# Mutating a minibinder against a ferredoxin

The surface this binder covers has two parts: a short helical stretch that mixes polar and nonpolar side chains, and a nearby helix end that runs into a loop carrying a phenylalanine. It belongs to a ferredoxin from the Terrabacteria group.

Target sequence: MLRARVDRQRCIGAGTCITLAPTAFDWLKGEFLKADVVDTGSVDEEQLREAAFSCPTAAIIIEEVEELLPWQLRSSGVKAPRRIMATFMFTDIVNSTNLIEAIGDEAWESVLRWHNEALRGLFNAHRGEEIDNPGDGFFVSFESPDAALACAVAIQRKLTEHRQTAGFAPQIRIGVHGSSASVVGKSLAGKGVHEAARIAAQANGGEILASVETVTGTAFTGSSPKTLTLKGISEPMDVVRVDWK

Starting binder, 65 residues: SYEEIAEEMLKEAREFFKENGISEELAQYFERYVRKLLARYKRGEIPSEERLREAFKALLSSFAP

Co-folded model of the target and the binder:
């Protein structure tokens, strides 16, 4: 269980913690321009850490504390969900409904089997871990932005080559975003996972969209950044269309 | 008319394949899918020309380089 406290000597009243987590932090009563912790339980662990990291003087201290009453809370083996940093990739077949209508269910099933096998081969080649396969899409986790972007490029190139040499491959859109997530069973959860999914939803067929932060520092290049307002996410995100041809 | 729509779509498909360097053998293979799509439209399984056009676009994009 995480707790936060404010080092009053370091705090300069920047207020970024209050802006990012207004239910967990507020102005200290009776003090000029000092922040105070109000309710760390009002936000999830990721939001709490982000608010703390926003502080320009690192005045917010995050501690793992036990709220053990001497006899009730001695089960010290229970830990907060583990958090990881990863790069997430979402893929989706564009216009699948129209394509199914065009070729019929039997042909679609054959196409989907080939598609899934081809993509899974590339995930393995780039050390990607398949987290989920909802419908005709994939949710994959990678150790680094470079691995995820290399895989995304390889996928688009493989599908293009297949159309040219062996006939038929659906158009897909790909979104890539690096962030933190909580490990929940065999899955991953958190704001960054939702952000990656929303970025993918904005891509057109044949595109790879990635957050600027994910592409920065890699060997990959792309379009000028574009600011997107994503449904269900209040803050806009800067994304680029990654070059892959 | 159905016949006019079918002729236009098949002609468009052939021109698309030629412009994109798709071999005649592969183009004939793809035309079978277009003809199957048109047959389903004729039978009423695709309820409008708009839906037919969207399905045709999705089909062509899956053959595009």
């Amino acid at each position: 269980m995480l707790r936060a406290r404010v080092d009053r000597q370091r705090c300069i009243g920047a207020g970024t913690c209050i802006t990012l987590a207004p239910t967990a932090f507020d102005w200290l009563k009776g003090e000029f321009l000092k922040a105070d912790v109000v309710d760390t339980g009002s936000v999830d662990e990721e939001q709490l850490r982000e608010a703390a990291f926003s502080c320009p003087t690192a005045a917010i201290i995050i501690e793992e504390v036990e709220e053990l009453l001497p006899w009730q809370l001695r089960s010290s083996g229970v830990k907060a969900p583990r958090r990881i940093m990863a790069t997430f990739m979402f893929t989706d077949i564009v216009n699948s409904t129209n394509l199914i209508e065009a070729i019929g269910d039997e042909a679609w099933e054959s196409v989907l089997r080939w598609h899934n096998e081809a993509l899974r081969g590339l995930f393995n080649a780039h050390r990607g871990e398949e987290i989920d396969n909802p419908g005709d899409g994939f949710f994959v986790s990678f150790e680094s932005p470079d691995a995820a972007l290399a895989c995304a490029v390889a996928i688009q190139r493989k599908l293009t080559e297949h159309r040219q040499t062996a006939g038929f491959a659906p158009q897909i859109r790909i979104g890539v975003h690096g962030s933190s997530a909580s490990v929940v069973g065999k899955s991953l959860a958190g704001k960054g996972v939702h952000e990656a999914a929303r970025i993918a939803a904005q891509a057109n067929g044949g595109e790879i969209l990635a957050s600027v932060e994910t592409v920065t520092g890699t060997a990959f290049t792309g379009s000028s950044p574009k600011t997107l307002t994503l449904k269900g996410i209040s803050e806009p995100m800067d994304v680029v269309r990654v070059d892959w041809k | 008319s159905y016949e006019e729509i079918a002729e236009e779509m098949l002609k468009e498909a052939r021109e698309f394949f030629k412009e994109n360097g798709i071999s005649e053998e592969l183009a004939q293979y793809f035309e079978r899918y277009v003809r199957k799509l048109l047959a389903r439209y004729k039978r009423g399984e695709i309820p409008s020309e708009e839906r037919l056009r969207e399905a045709f676009k999705a089909l062509l994009s899956s053959f595009a380089p």

The binder lays its second and third helices across target residues N98 to I103 and the target loop from G167 to Q171. Each mutant is made from the baseline, meaning the best design so far, and compared with it. Every effect comes from comparing modelled interfaces, so structures and outcomes alike are computed rather than measured.

1. L37E is predicted to loosen the binder's hold on the target. In helix 2, L37 rests against the target's A102. Glutamate brings a charge to that nonpolar contact, close to the target's acidic E101, which may be why the mutant has no reliable placement.

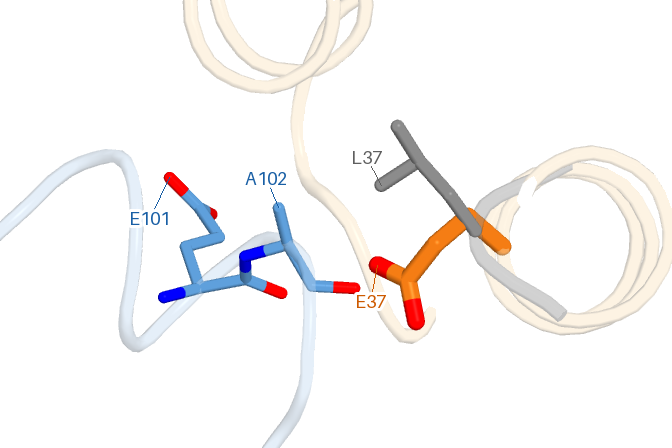
L37E overlaid on the baseline pose, with the old side chain in gray, the new one in orange, and target residues E101 and A102 in blue. In every panel, a dashed line is a polar contact in that particular model; the text follows the consensus of the predictions, so the two can differ.

2. With R40W, predicted binding deteriorates. R40, in helix 2, donates a hydrogen bond to the backbone of target E101. Tryptophan lacks arginine's charge and flexible reach, so it probably cannot stand in, and the binding mode becomes uncertain.

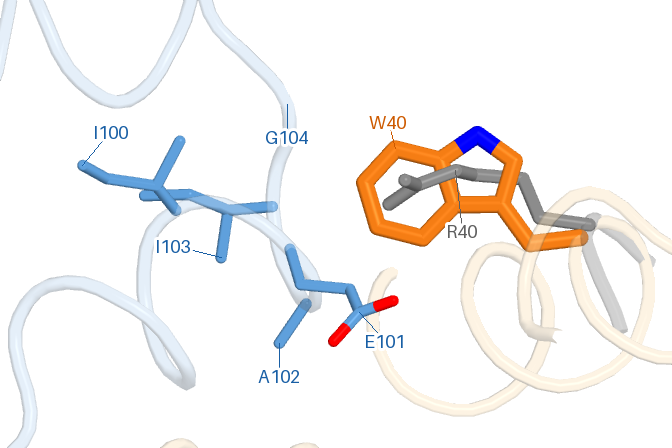
R40W overlaid on the baseline pose, beside target residues I100 to G104.

3. Against the baseline, L59W is computed to be worse. L59, in helix 3, only grazes target L99, A102, I103 and F168. That may look like room to grow, but the mutant finds no convincing fit, suggesting that an indole ring is too large.

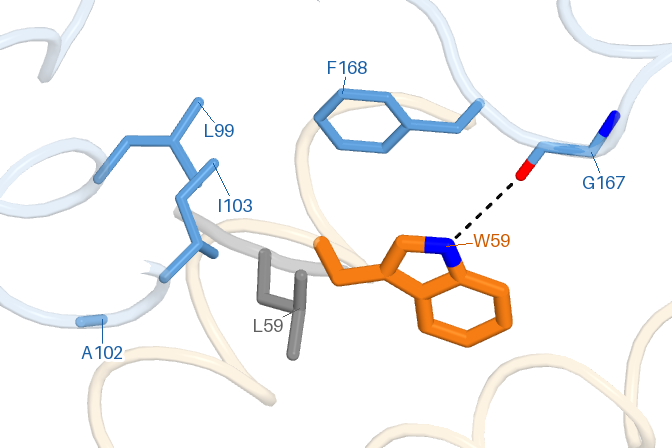
L59W with target L99, A102, I103 and F168.

4. For F63Y, the predicted effect on binding is neutral. Either ring at this helix 3 position lies against target F168, so the added hydroxyl seems tolerated. Binder L26 picks up a contact with target A166, without clear benefit, and the baseline keeps F63.

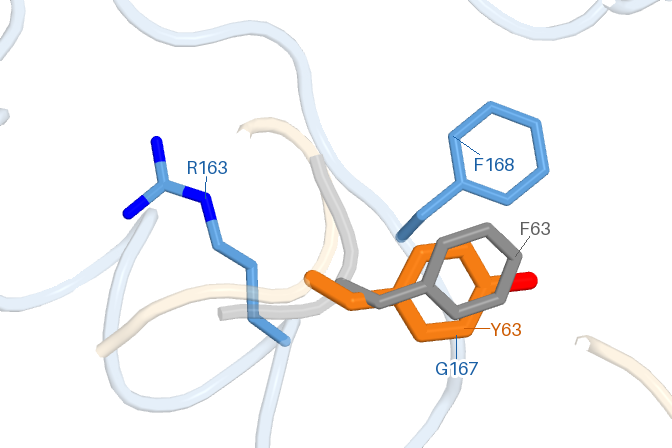
F63Y near target R163, G167 and F168.

5. Modelling A58S suggests poorer binding. The methyl group of A58 tucks from helix 3 against target N98 and L99. Serine is scarcely larger, yet the pose becomes unreliable, perhaps because its hydroxyl is costly to bury.

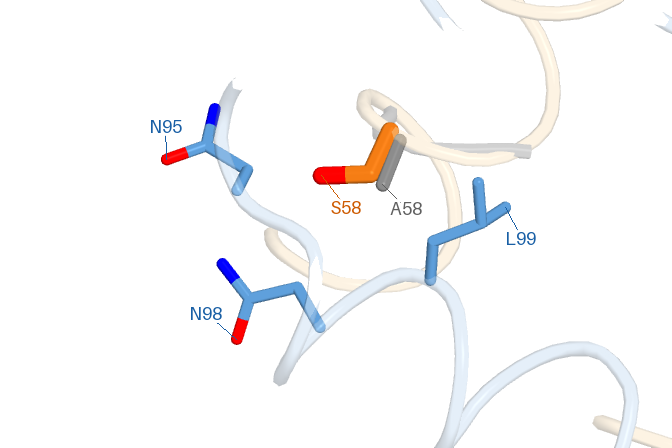
A58S beside target N95, N98 and L99.

6. R40Y leaves the predicted hold looser. Arginine's hydrogen bond to the target's E101 backbone gives way to a poorly defined complex. With two aromatic replacements faring alike, this site appears to prefer a flexible, positively charged donor.

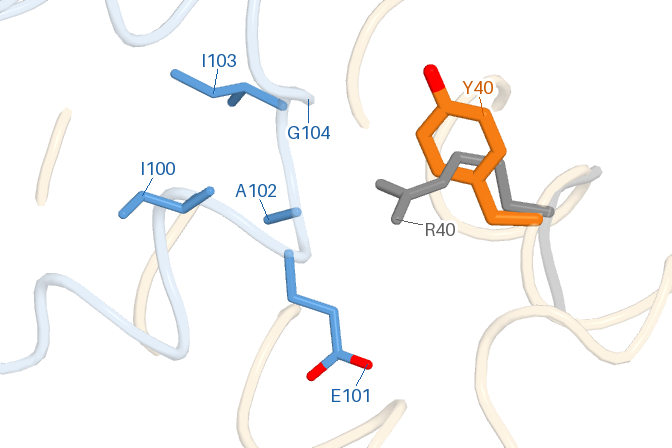
R40Y overlaid on the baseline pose, beside target residues I100 to G104.

7. Binding is expected to weaken after L59V. Leucine lightly touches the nonpolar patch around target L99 and F168, whereas the valine mutant cannot be placed with confidence. Valine is shorter and less suited to helices. Taken with L59W, this hints that leucine's shape matters despite its faint contacts.

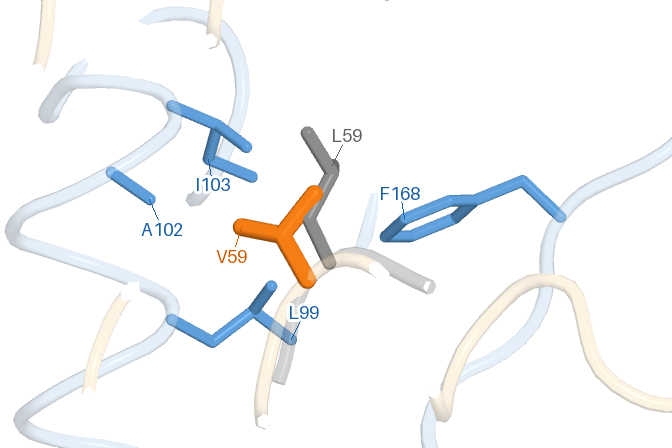
L59V with target L99, A102, I103 and F168.

8. A58L comes out worse than the baseline in the prediction. Alanine fits against target N98 and L99, but leucine yields no dependable pose. The new side chain is still nonpolar, so bulk is the likely problem.

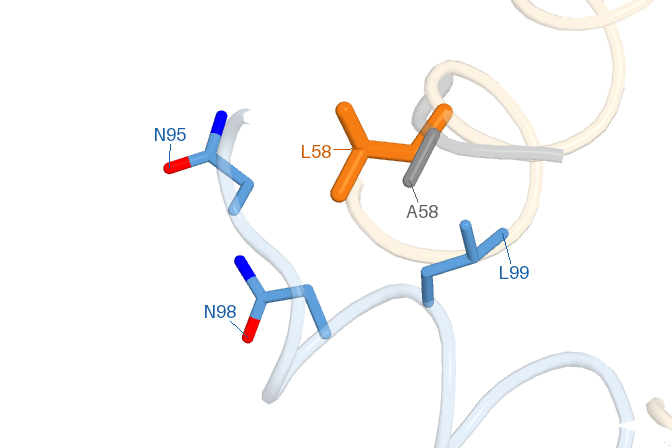
A58L beside target N95, N98 and L99.

9. For I46N+A58F, the computed verdict is unfavorable. Binder I46, in a loop, leans on target E101, and A58 meets target N98 and L99. With both changed, the docking is uncertain. Crowding by phenylalanine would agree with A58L, but this mutant cannot separate the two mutations.

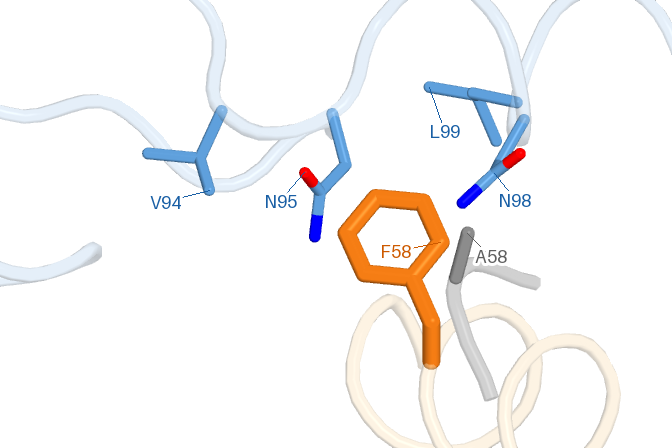
A58F with target V94, N95, N98 and L99.

10. Modelling S62Y points to poorer binding. S62, late in helix 3, touches target F168 and makes a backbone-to-backbone hydrogen bond with target A169. The chains run so close here that a tyrosine ring may not fit, and no trustworthy pose emerges.

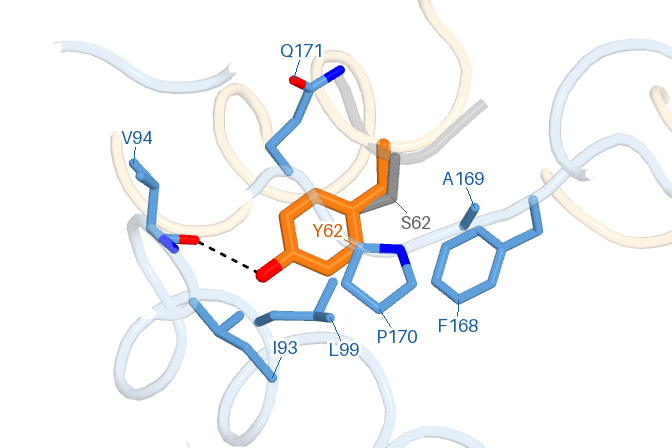
S62Y near target L99 and F168 to Q171.

11. E54P tightens the predicted hold and becomes the baseline. Both glutamate and proline merely brush target N98 from helix 3, and binder Y33 loses its contact with target I103, so the contacts do not explain the gain. Proline may act through the shape of the local backbone.

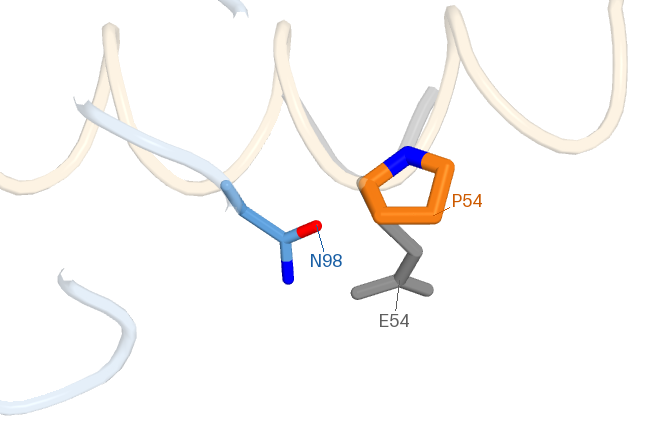
E54P beside target N98.

12. Predicted binding improves with A64R, which is carried forward. In the binder's tail, arginine only skims target R163 and Q171, just as alanine does. No new contact accounts for the improvement.

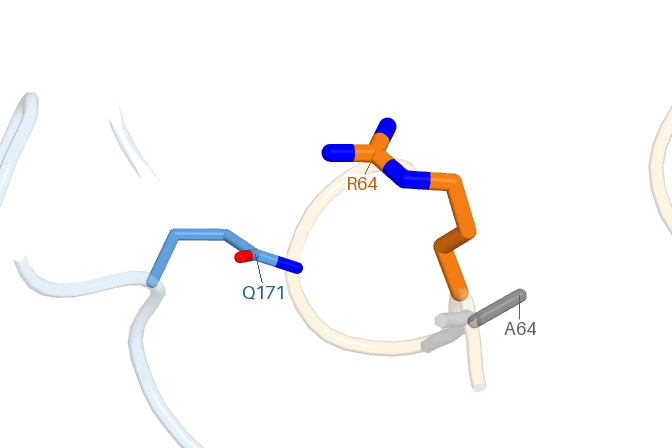
A64R beside target Q171.

13. Compared with the baseline, P54T is predicted to be worse. Threonine sits more firmly on target N98 than proline does, and binder S62 gains a contact with target L99. However, binder R51 and A55 stop packing against target E101. Helix 3 may be shifting in a way that costs more than it gains, and P54 stays.

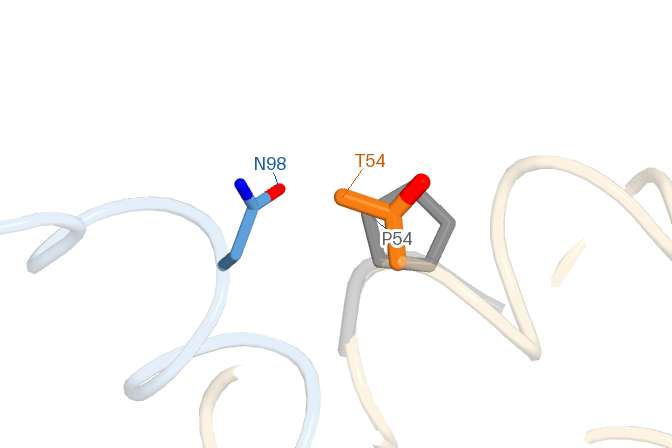
P54T beside target N98.

14. For Y29K, the predicted effect is favorable, and it joins the baseline. Tyrosine in helix 2 hardly reaches target G167, while lysine forms a hydrogen bond to the backbone of target A166. That residue ends a helix, where free carbonyl oxygens tend to welcome a positive donor, a plausible source of the gain.

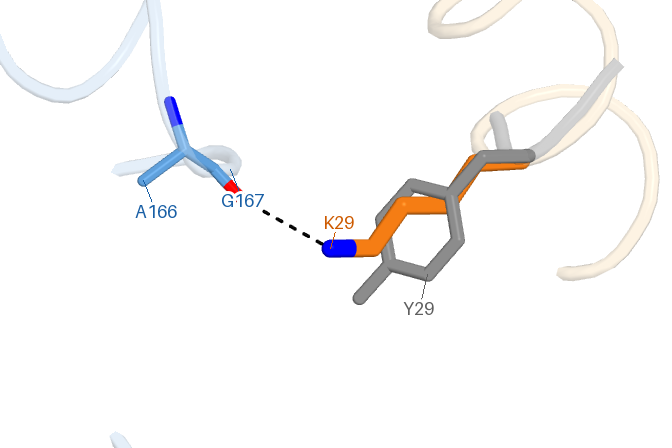
Y29K with target A166 and G167.

15. Modelling A58M suggests far poorer binding. In this baseline, A58 nestles among target N95, N98 and L99, and methionine leaves the binder without a credible pose. Even a flexible side chain seems too much for this space.

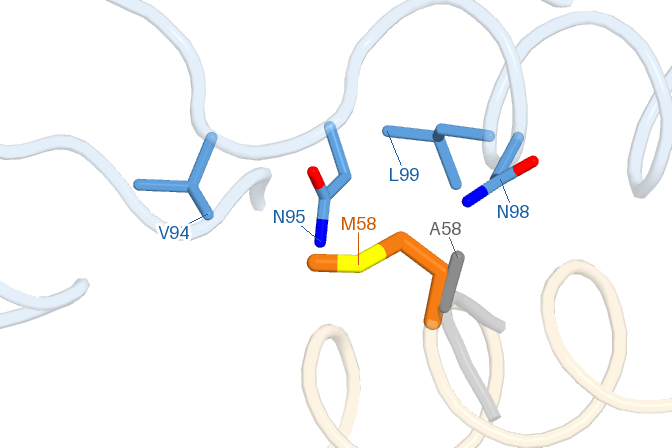
A58M with target V94, N95, N98 and L99.

16. F30L+I46V makes the predicted hold tighter, and both mutations are kept. In helix 2, F30 lies on target G167, whereas L30 has no consistent target contact. V46 only grazes target E101, which I46 rests against. Elsewhere, binder L26 gains contacts with target T165 and A166, and binder K29 with target F168, while binder R51 and A58 lose packing on target E101 and N95, respectively. The smaller side chains may let helix 2 settle closer, but neither mutation can be credited alone.

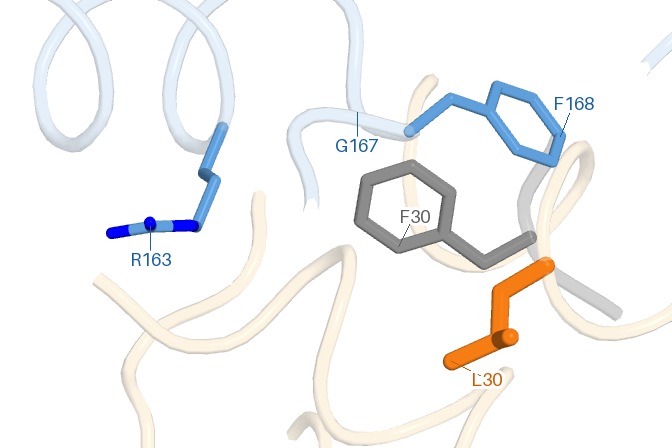
F30L near target R163, G167 and F168.

17. Predicted binding deteriorates after A55L. From helix 3, leucine keeps alanine's contacts with target E101 and A102 and adds N98, to which binder R51 now forms a hydrogen bond. But binder R40 loses its salt bridge to target E101, and binder P54 its packing on target N98. Those losses apparently outweigh the additions.

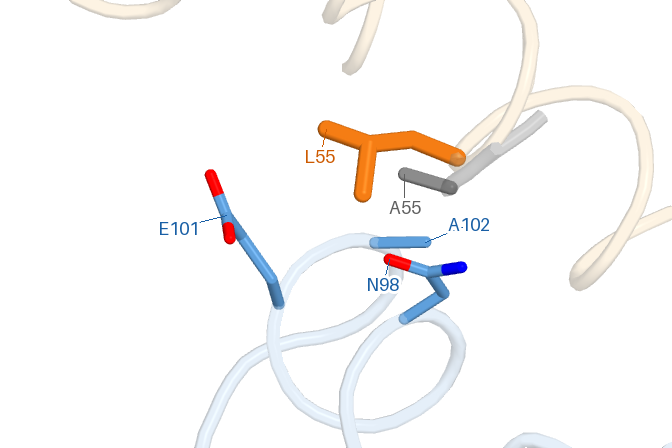
A55L with target N98, E101 and A102.

18. Against the baseline, F63R is computed to be far worse. F63 covers target G167 and F168, and with arginine the complex has no well-defined arrangement. Since tyrosine is tolerated in the starting design, an aromatic ring is probably what this spot needs. Repulsion from target R163 may add to the cost.

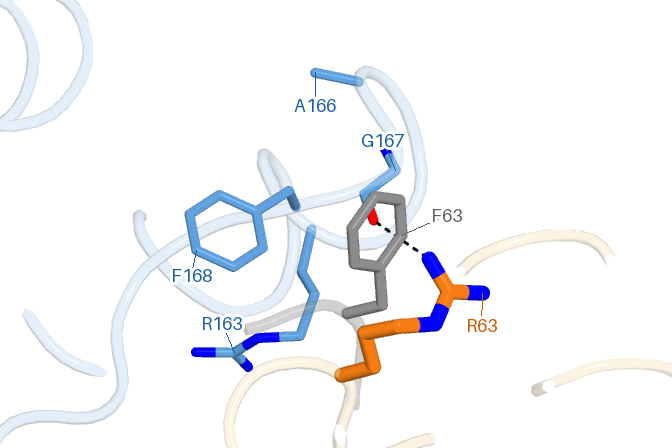
F63R near target R163, A166, G167 and F168.

The best design overall is mutant 16, which carries Y29K+F30L+I46V+E54P+A64R. It is predicted to bind far better than the starting design, and its interface is modelled with confidence.

Final sequence: SYEEIAEEMLKEAREFFKENGISEELAQKLERYVRKLLARYKRGEVPSEERLRPAFKALLSSFRP

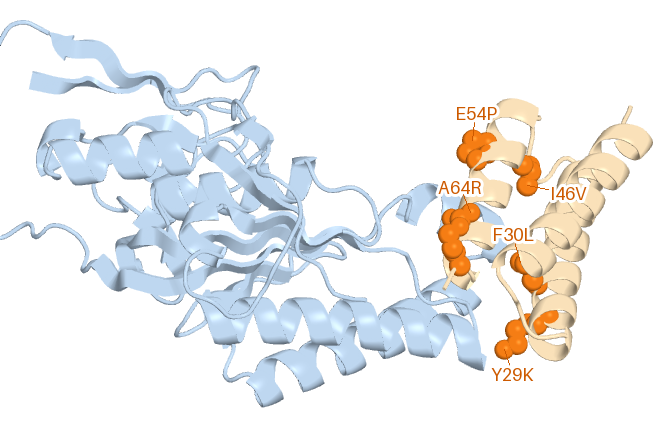
The final complex, with the target in pale blue, the binder in pale orange and the side chains that differ from the start as orange spheres.

So what does this target want from a binder? Along the target's N98 to I103 stretch, the predictions favor close nonpolar packing: alanine at binder positions 55 and 58, and leucine at 37. They also favor arginine at 40, which in the final model forms hydrogen bonds to the target's E101 and A102 backbone and, like binder R51, a salt bridge with E101.

Around the target's F168 loop, they favor leucine at binder position 59, an aromatic ring at 63, and a small residue at 62, where the two backbones pair. Lysine at 29 supplies a donor for the neighboring target helix end. Proline at 54, arginine at 64 and the L30 and V46 pair are also preferred in the binder, for less clear reasons.

The predictions argue against extra bulk at binder positions 55, 58, 59 and 62, and against valine at 59, a hydroxyl at 58, an aromatic ring at 40, glutamate at 37 or arginine at 63. They also caution against chasing new contacts with target N98 at the expense of those with E101.